# Shaping a minibinder for ribonuclease VapC

A single tyrosine sits among the leucines, valines and charged side chains of a largely helical patch on ribonuclease VapC from Acidobacteriota, the target of this 68-residue minibinder.

Target sequence: MSESTLLDSNILIDYLRGRSEAVEFVEGLKTVPRISAVTVAELYAGVRDGREREVLDRLVASFEIVDVDEVIAVMGGLLKRQFARSHGIGIADAIIAATARVAGSKLATLNTKHFPMFPDIEAPYERA

Starting binder: MKLSYKELIKEAKKLAKEYIKEKKKDGKPDEDEAIKLLFELLGELDPDEEWLVKAIVSQVFFQDELNN

Predicted complex (target, then binder):
Amino acid sequence: MSESTLLDSNILIDYLRGRSEAVEFVEGLKTVPRISAVTVAELYAGVRDGREREVLDRLVASFEIVDVDEVIAVMGGLLKRQFARSHGIGIADAIIAATARVAGSKLATLNTKHFPMFPDIEAPYERA
Amino acid sequence: MKLSYKELIKEAKKLAKEYIKEKKKDGKPDEDEAIKLLFELLGELDPDEEWLVKAIVSQVFFQDELNN
Repeated sequence: MSESTLLDSNILIDYLRGRSEAVEFVEGLKTVPRISAVTVAELYAGVRDGREREVLDRLVASFEIVDVDEVIAVMGGLLKRQFARSHGIGIADAIIAATARVAGSKLATLNTKHFPMFPDIEAPYERA
Repeated sequence: MKLSYKELIKEAKKLAKEYIKEKKKDGKPDEDEAIKLLFELLGELDPDEEWLVKAIVSQVFFQDELNN
């Protein structure tokens, strides 16, 4: 069984816009990709009403959403506590990291510096 | 079943674009209708392949809508 992938918002935006690197990456996944409920919130915080909102609704509906339950929330808080002073990570990134660990998913992000708890993390493509 | 993932992606993109082109001649493309049609044409799909086909159709529709 291939490991599942947890997608970050920047890859989702690139995918929506049809950037070939993001499209090829997402299409190459062997399982339905996942997104954190926090990532969903981030996307909707930036969306404009009308056509952009309609497109976002369809995009979000196509993924498996991982909720932030107590286990993920506790782990996210502890990760933020561990790395906030050294790396300045925010609670959203910490919860996303916790989501990846609890769900057993590989985190895919272009913002690798935001995830020091994954020291070998590499962006799946360059320049989006 | 029988299409590889690579073949499935290629065929799904082709069929989705053809559907949109034909539907625009006398109506409006419908994403749900396109998905149902592609499921019929592509045959036996497991759940991950079904998600991939849906994602491809949605992506093709997104690009078509952005181009007007």

All structures and effects here are computed predictions, not measurements. Each design is compared with the template, the best design so far. Residues belong to the binder unless marked as the target's.

## Design 1: valine in place of Ile9, leucine in place of Phe62

Q: What comes of smaller hydrophobic side chains in helices 1 and 3?

A: Predicted affinity is essentially unchanged. Neither this design nor the starting binder has a reliable placement on the target, so there are no contacts to interpret. The template stays.

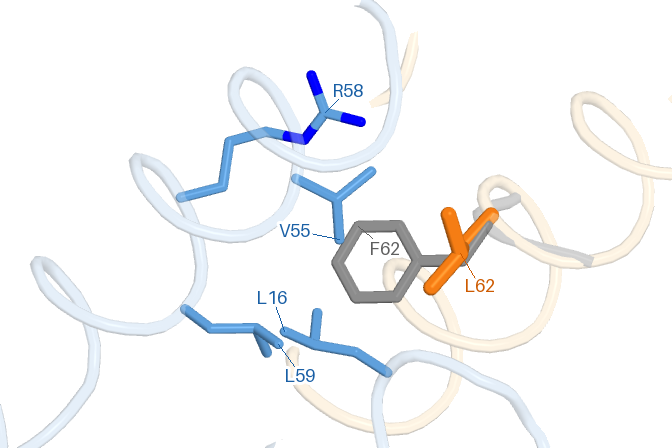
Leucine in place of Phe62, with target Leu16, Val55, Arg58 and Leu59; close-ups show old side chains gray, new ones orange and target residues blue. Dashes in these pictures mark polar contacts in a single prediction; the text goes by what most predictions agree on, which may be fewer bonds.

## Design 2: alanine in place of Glu31, aspartate in place of Gln59

Q: What if helix 2 loses an acid and helix 3 gains one?

A: The predicted effect is negative, and both replacements are dropped. The binding mode remains uncertain, leaving the cause open.

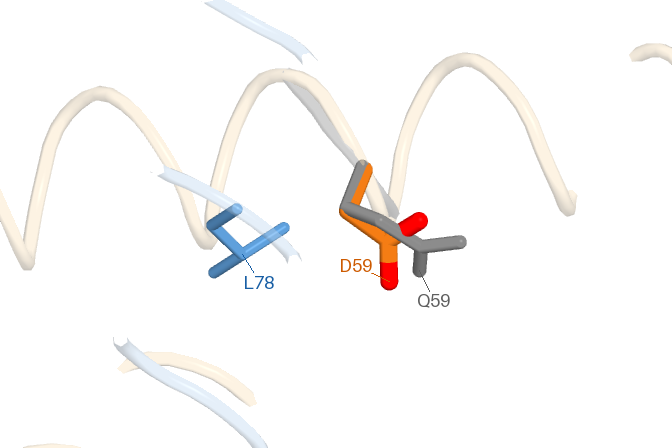
Aspartate in place of Gln59, with target Leu78 and the old binder laid onto the new pose.

## Design 3: arginine in place of Lys13

Q: Does exchanging basic residues in helix 1 matter?

A: Predicted affinity increases. A defined binding mode emerges, with Arg13 forming a salt bridge to target Glu27. Arginine's long reach and broad charged tip may help settle the binder there. This becomes the template.

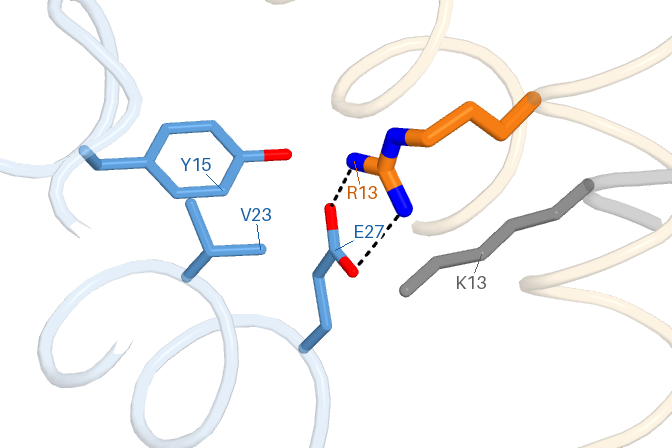
Arginine in place of Lys13, with target Tyr15, Val23 and Glu27.

## Design 4: valine in place of Ala55, glutamate in place of Ile56

Q: How do these neighboring replacements in helix 3 fare?

A: Predicted affinity decreases sharply, and the pose becomes unreliable. Ala55 lies against target Tyr15 and hydrogen-bonds to it through the binder's backbone, while Ile56 rests on target Glu27. Valine may crowd the ring, or glutamate may repel the acid. Neither is kept.

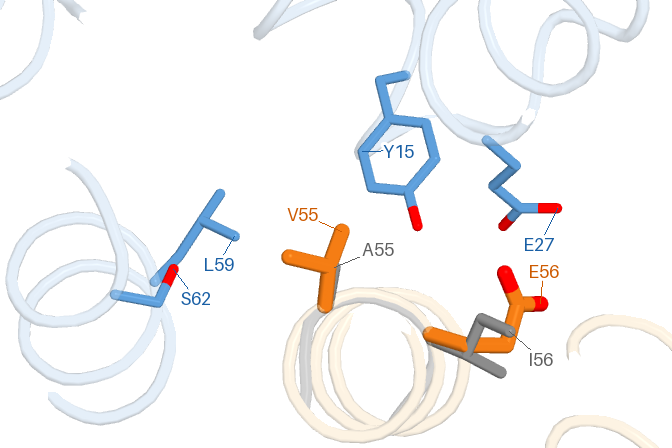
Valine in place of Ala55 and glutamate in place of Ile56, laid onto the earlier pose, with target Tyr15, Glu27, Leu59 and Ser62.

## Design 5: isoleucine in place of Gln63

Q: What does a hydrophobic residue do here, late in helix 3?

A: Its predicted effect is negative. Gln63 hydrogen-bonds to the backbone of target Leu16 and Arg17 and leans on that arginine. Isoleucine cannot make such bonds, which may explain why the binder loses its clear placement. Glutamine stays.

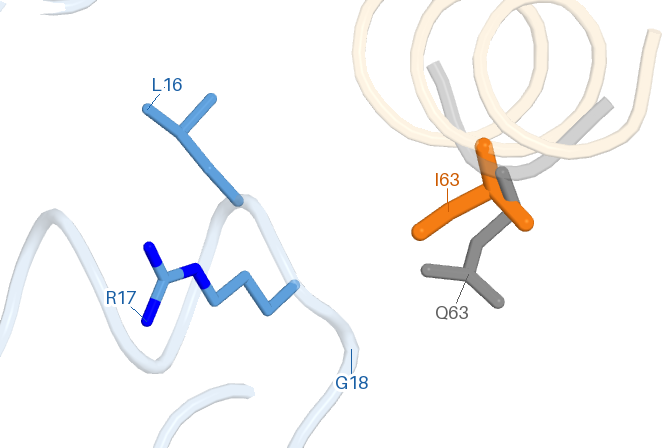
Isoleucine in place of Gln63, with target Leu16, Arg17 and Gly18.

## Design 6: glutamate in place of Gln59, methionine in place of Leu66

Q: What follows from these chemically modest changes in helix 3?

A: Predicted affinity decreases, with no dependable pose. Gln59 packs against target Tyr15 and Leu16 and hydrogen-bonds to their backbone; Leu66 contacts target Arg17. Glutamate lacks glutamine's hydrogen-bond donor, a plausible cause, though methionine could contribute. Both are discarded.

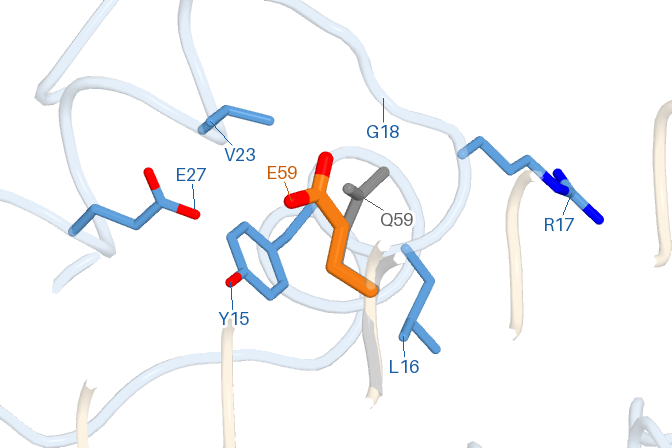
Glutamate in place of Gln59, laid onto the earlier pose, with target Tyr15, Leu16, Arg17, Gly18, Val23 and Glu27.

## Design 7: glycine in place of Asp48

Q: What happens when this side chain, early in helix 3, is removed?

A: The predicted effect is positive. Asp48 contacts target Thr31 and hydrogen-bonds to the backbone of target Val32, whereas glycine only grazes the target loop from Lys30 to Val32. Lost contacts do not explain a gain; perhaps aspartate is costly to bury. Gly48 joins the template.

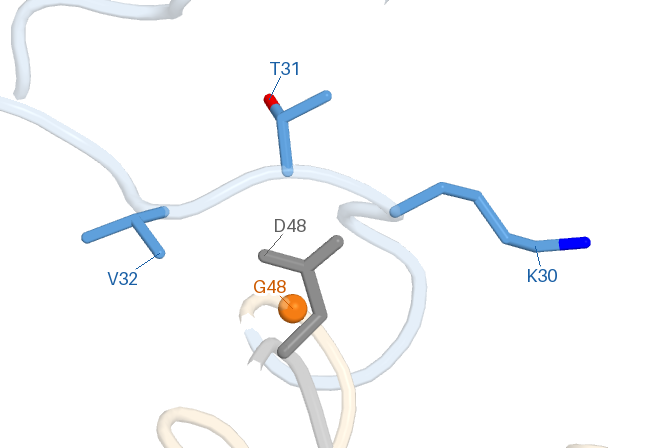
Glycine in place of Asp48, with target Lys30, Thr31 and Val32.

## Design 8: isoleucine in place of Gln63

Q: How does this helix 3 replacement behave alongside Gly48?

A: Predicted affinity decreases steeply. Glutamine's hydrogen bonds to the backbone of target Leu16 and Arg17 are again impossible, and the pose is uncertain. The template stands.

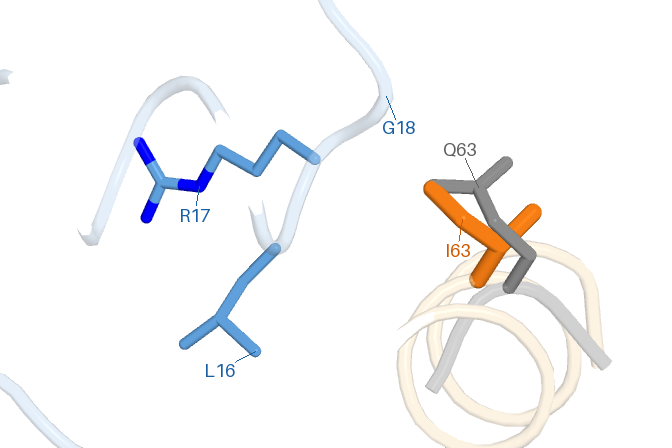
Isoleucine in place of Gln63, with target Leu16, Arg17 and Gly18.

## Design 9: tyrosine in place of Gln59

Q: What does an aromatic ring do in the middle of helix 3?

A: The predicted effect is strongly negative, leaving no trustworthy pose. Gln59 nestles against target Tyr15 and bonds to its backbone. A rigid ring probably cannot put its hydroxyl where the slender amide sits. Glutamine is retained.

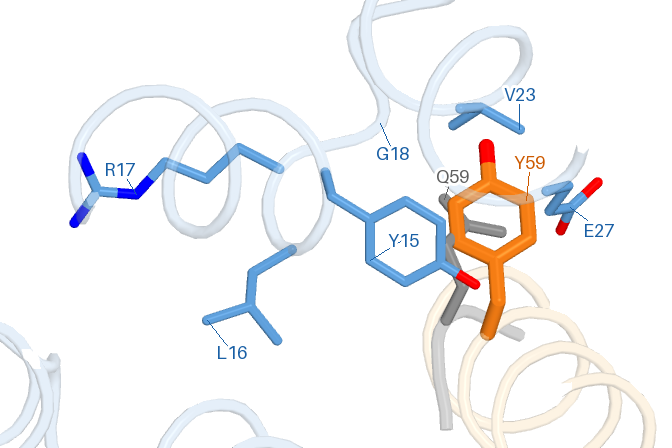
Tyrosine in place of Gln59, with target Tyr15, Leu16, Arg17, Gly18, Val23 and Glu27.

## Design 10: aspartate in place of Lys28, glutamine in place of Lys54

Q: What comes of replacing lysines in a loop and in helix 3?

A: Predicted affinity increases, and both replacements carry forward. Lys28 skims target Arg51, while Asp28 has no lasting contact. Gln54 packs against target Ser62, which lysine only brushes, and Ile35 now meets target Arg58. Less positive charge near these arginines may help, but the replacements cannot be credited separately.

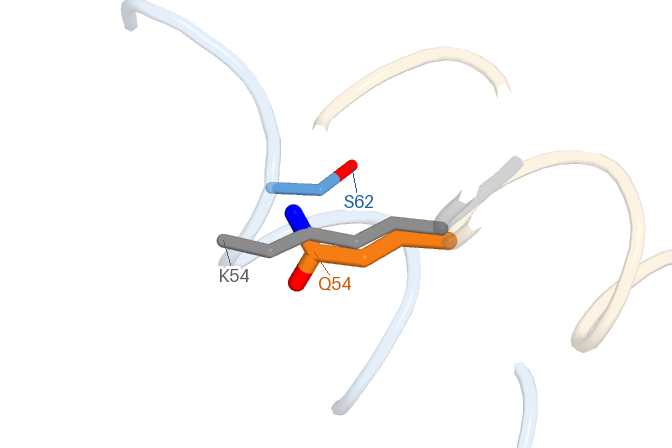
Glutamine in place of Lys54, with target Ser62.

## Design 11: isoleucine in place of Gln63

Q: With Asp28 and Gln54 present, how does this replacement fare?

A: Predicted affinity decreases greatly. This time isoleucine settles against target Arg17, but glutamine's backbone bonds are gone, as is the bond from Gln59 to target Tyr15. New bonds from Tyr5 to the backbone of target Glu27 and Lys30 apparently cannot compensate. Gln63 remains.

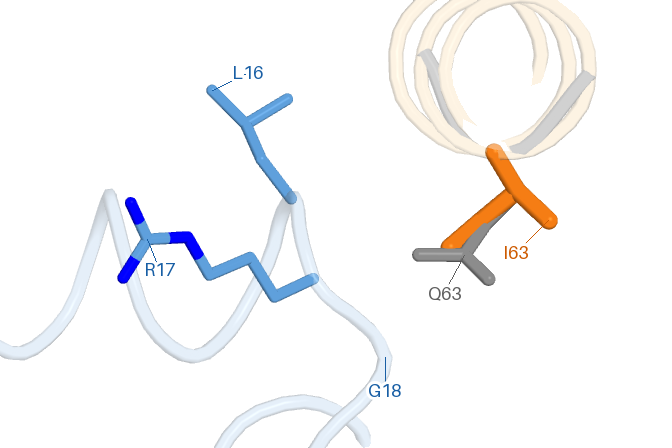
Isoleucine in place of Gln63, with target Leu16, Arg17 and Gly18.

## Design 12: isoleucine in place of Glu65

Q: What if an acid near the end of helix 3 turns hydrophobic?

A: The predicted effect is positive. Glu65 packs against target Arg51, and isoleucine extends that contact to target Glu52. It probably covers their side-chain carbons while removing a negative charge near the target's glutamate. The template takes Ile65.

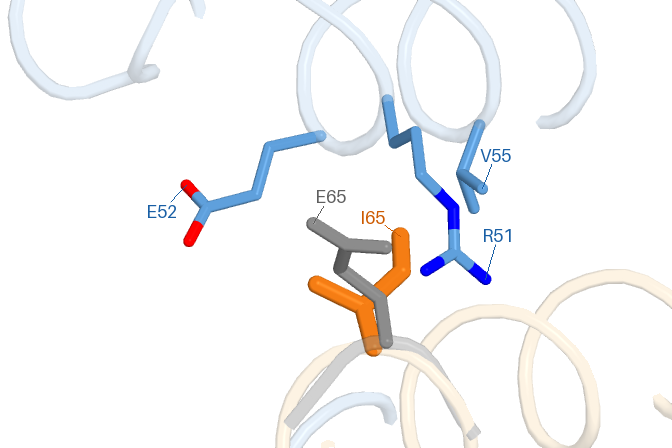
Isoleucine in place of Glu65, with target Arg51, Glu52 and Val55.

## Design 13: lysine in place of Arg13

Q: What does restoring the original helix 1 residue do?

A: The predicted effect is neutral, so Arg13 stays. Lysine also forms the salt bridge to target Glu27. Tyr5 gains a bond to that residue's backbone, and Ile56 trades packing on it for a backbone bond to target Tyr15. Arginine's earlier advantage may matter only in a less settled interface.

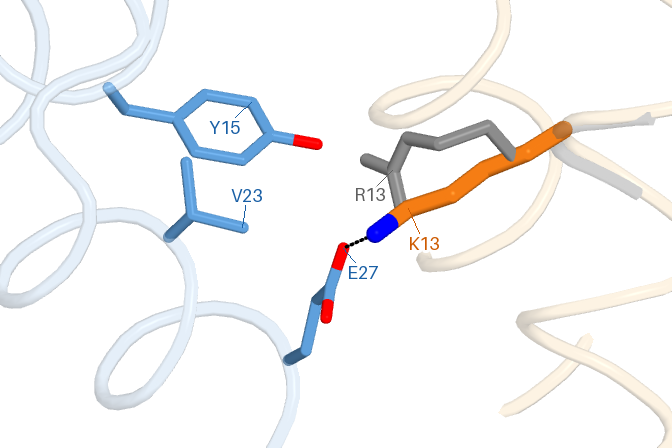
Lysine in place of Arg13, with target Tyr15, Val23 and Glu27.

## Design 14: proline in place of Glu31

Q: How does proline fare at the beginning of helix 2?

A: Predicted affinity holds about level. Both residues rest against target Arg58, suggesting that the charge is dispensable, and helices often tolerate proline in their first turn. The template keeps glutamate.

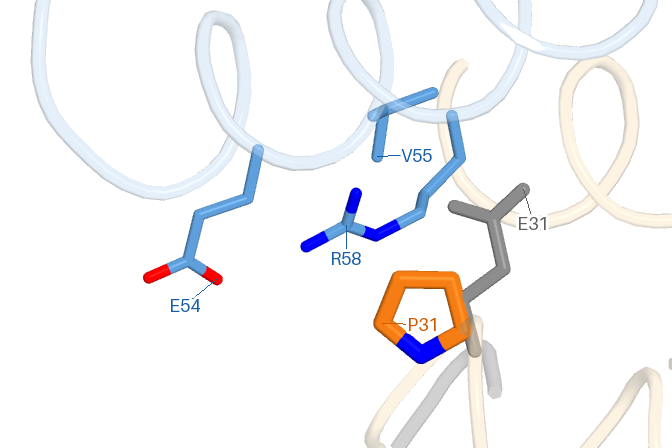
Proline in place of Glu31, with target Glu54, Val55 and Arg58.

## Design 15: valine in place of Ser58, tyrosine in place of Gln59

Q: What results from enlarging these adjacent helix 3 residues?

A: Predicted affinity decreases markedly, and the placement becomes doubtful. Ser58 sits against target Leu59, and Gln59 bonds to the backbone of target Tyr15. Tyrosine alone is already damaging in design 9, so valine's own effect is unknown. Neither carries forward.

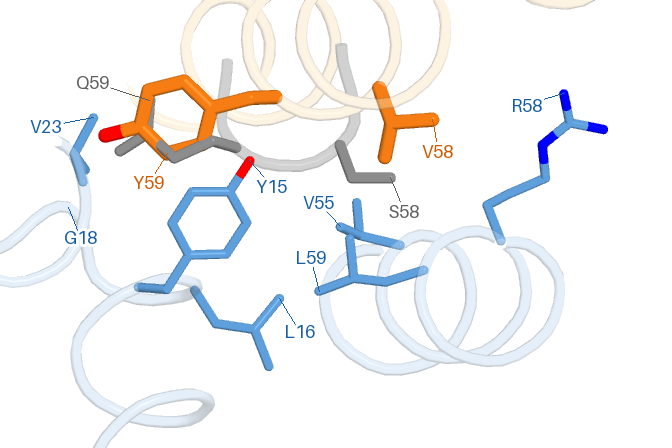
Tyrosine in place of Gln59 and valine in place of Ser58, with target Tyr15, Leu16, Gly18, Val23, Val55, Arg58 and Leu59.

## Design 16: alanine in place of Arg13, aspartate in place of Gln54

Q: What if helices 1 and 3 both shift toward negative charge?

A: A large negative effect is predicted, with no clear pose. Alanine cannot form the salt bridge to target Glu27, and aspartate puts a shorter, charged group where Gln54 meets target Ser62. Either could hurt, and both are dropped.

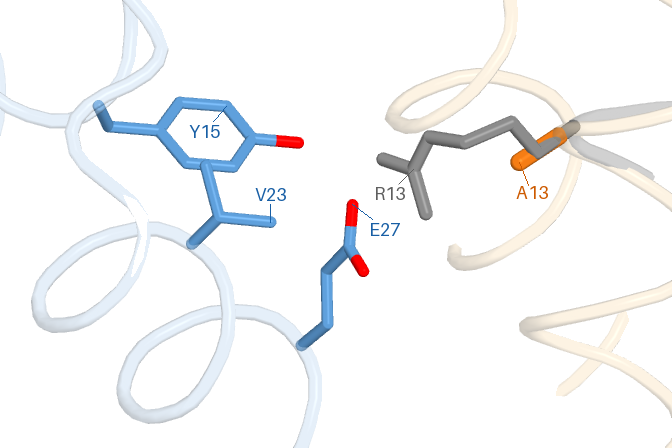
Alanine in place of Arg13, with target Tyr15, Val23 and Glu27.

## Design 17: glutamine in place of Arg13

Q: How does a neutral polar residue serve at this helix 1 position?

A: Predicted affinity decreases substantially. Glutamine still hydrogen-bonds to target Glu27, and Tyr5 adds packing and a bond to that residue's backbone, but the salt bridge is lost. Since lysine is tolerated, positive charge appears to be what counts. Arginine stays.

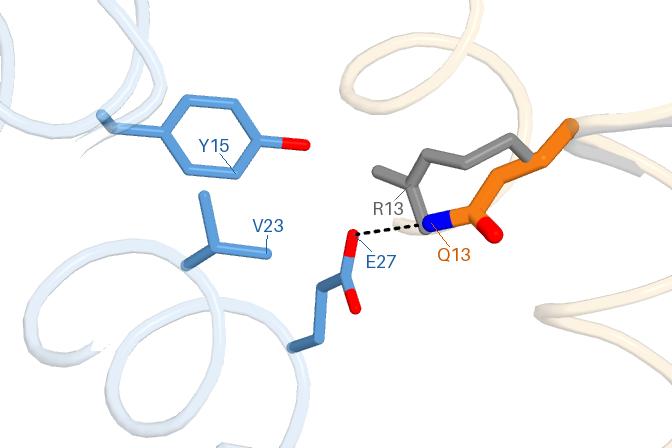
Glutamine in place of Arg13, with target Tyr15, Val23 and Glu27.

## Design 18: glutamate in place of Tyr5, methionine in place of Gln59

Q: What do an acid in helix 1 and a thioether in helix 3 bring?

A: The predicted effect is heavily negative, and the binding mode becomes unclear. Glutamate removes the ring lying against target Lys30. Methionine resembles glutamine in size but cannot donate a hydrogen bond to the backbone of target Tyr15. Their contributions are inseparable, and neither is adopted.

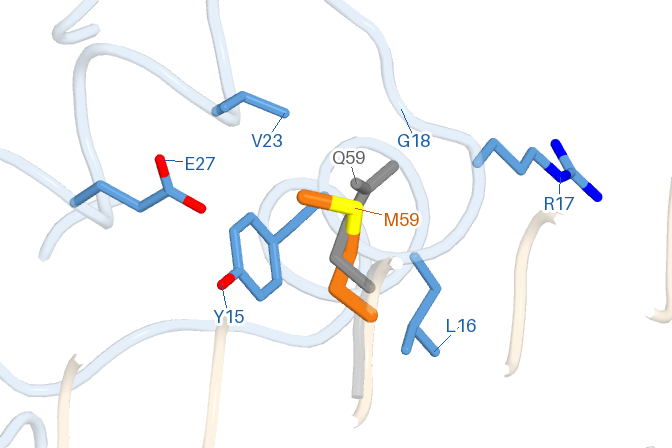
Methionine in place of Gln59, with target Tyr15, Leu16, Arg17, Gly18, Val23 and Glu27.

## Design 19: histidine in place of Tyr5, isoleucine in place of Glu31

Q: What comes of a smaller ring in helix 1 and a hydrophobic residue in helix 2?

A: Predicted affinity increases, and both are kept. His5 preserves the contact with target Lys30 and bonds to the backbone of target Glu27. Ile31 still meets target Arg58 and also reaches target Val55, a natural hydrophobic partner. Elsewhere, Gln54 and Ser58 gain bonds to the backbone of target Arg58 and Leu59 respectively, while Trp51 loses its bond to target Ser62 but contacts target Leu29. Either replacement could drive the gain.

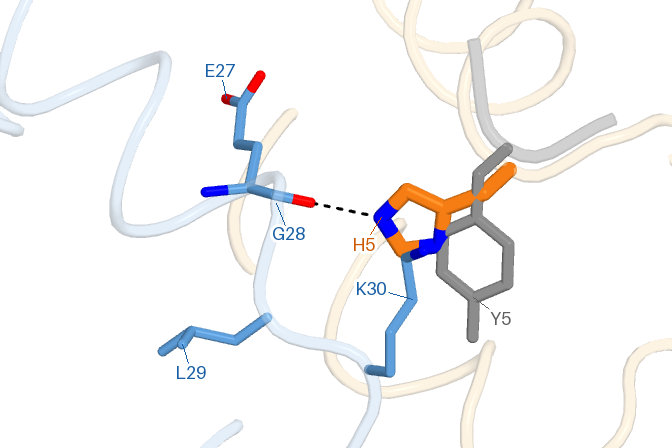
Histidine in place of Tyr5, with target Glu27, Gly28, Leu29 and Lys30.

## What this target wants

Design 19 is the best overall, with a confidently modelled interface and far higher predicted affinity than the start. It carries His5, Arg13, Asp28, Ile31, Gly48, Gln54 and Ile65.

Final binder: MKLSHKELIKEARKLAKEYIKEKKKDGDPDIDEAIKLLFELLGELDPGEEWLVQAIVSQVFFQDILNN

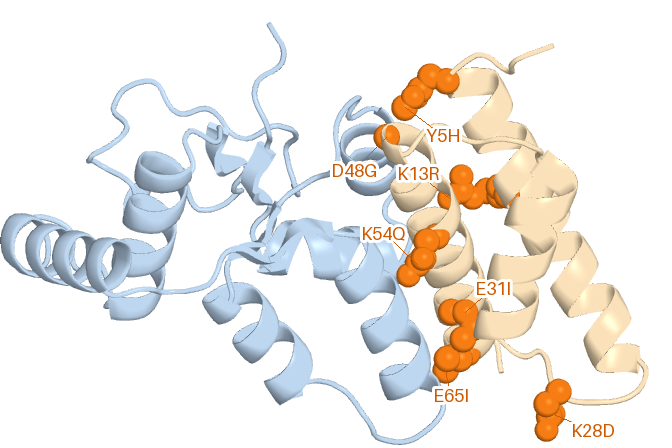
The final complex, with the target pale blue, the binder pale orange and side chains that differ from the start as orange spheres.

The predictions favor glutamines at binder positions 59 and 63, bonding to the target backbone from Tyr15 to Arg17, and a positive charge at position 13, facing target Glu27. They also favor glycine at 48 and isoleucine at 65. Histidine at 5 with isoleucine at 31, and aspartate at 28 with glutamine at 54, are supported only as pairs.

In the final model, Trp51 lies against target Val26, Leu29, Val32, Pro33, Ser62 and Phe63, and Phe62 covers target Leu16, Glu52 and Val55. Asp32 and Asp64 form salt bridges with target Arg58 and Arg51 respectively. None of these binder positions is tested alone.

The predictions argue against losing the charge at 13, giving up either backbone-bonding glutamine, or combining a bulkier residue at 55 with an acid at 56, next to target Tyr15 and Glu27.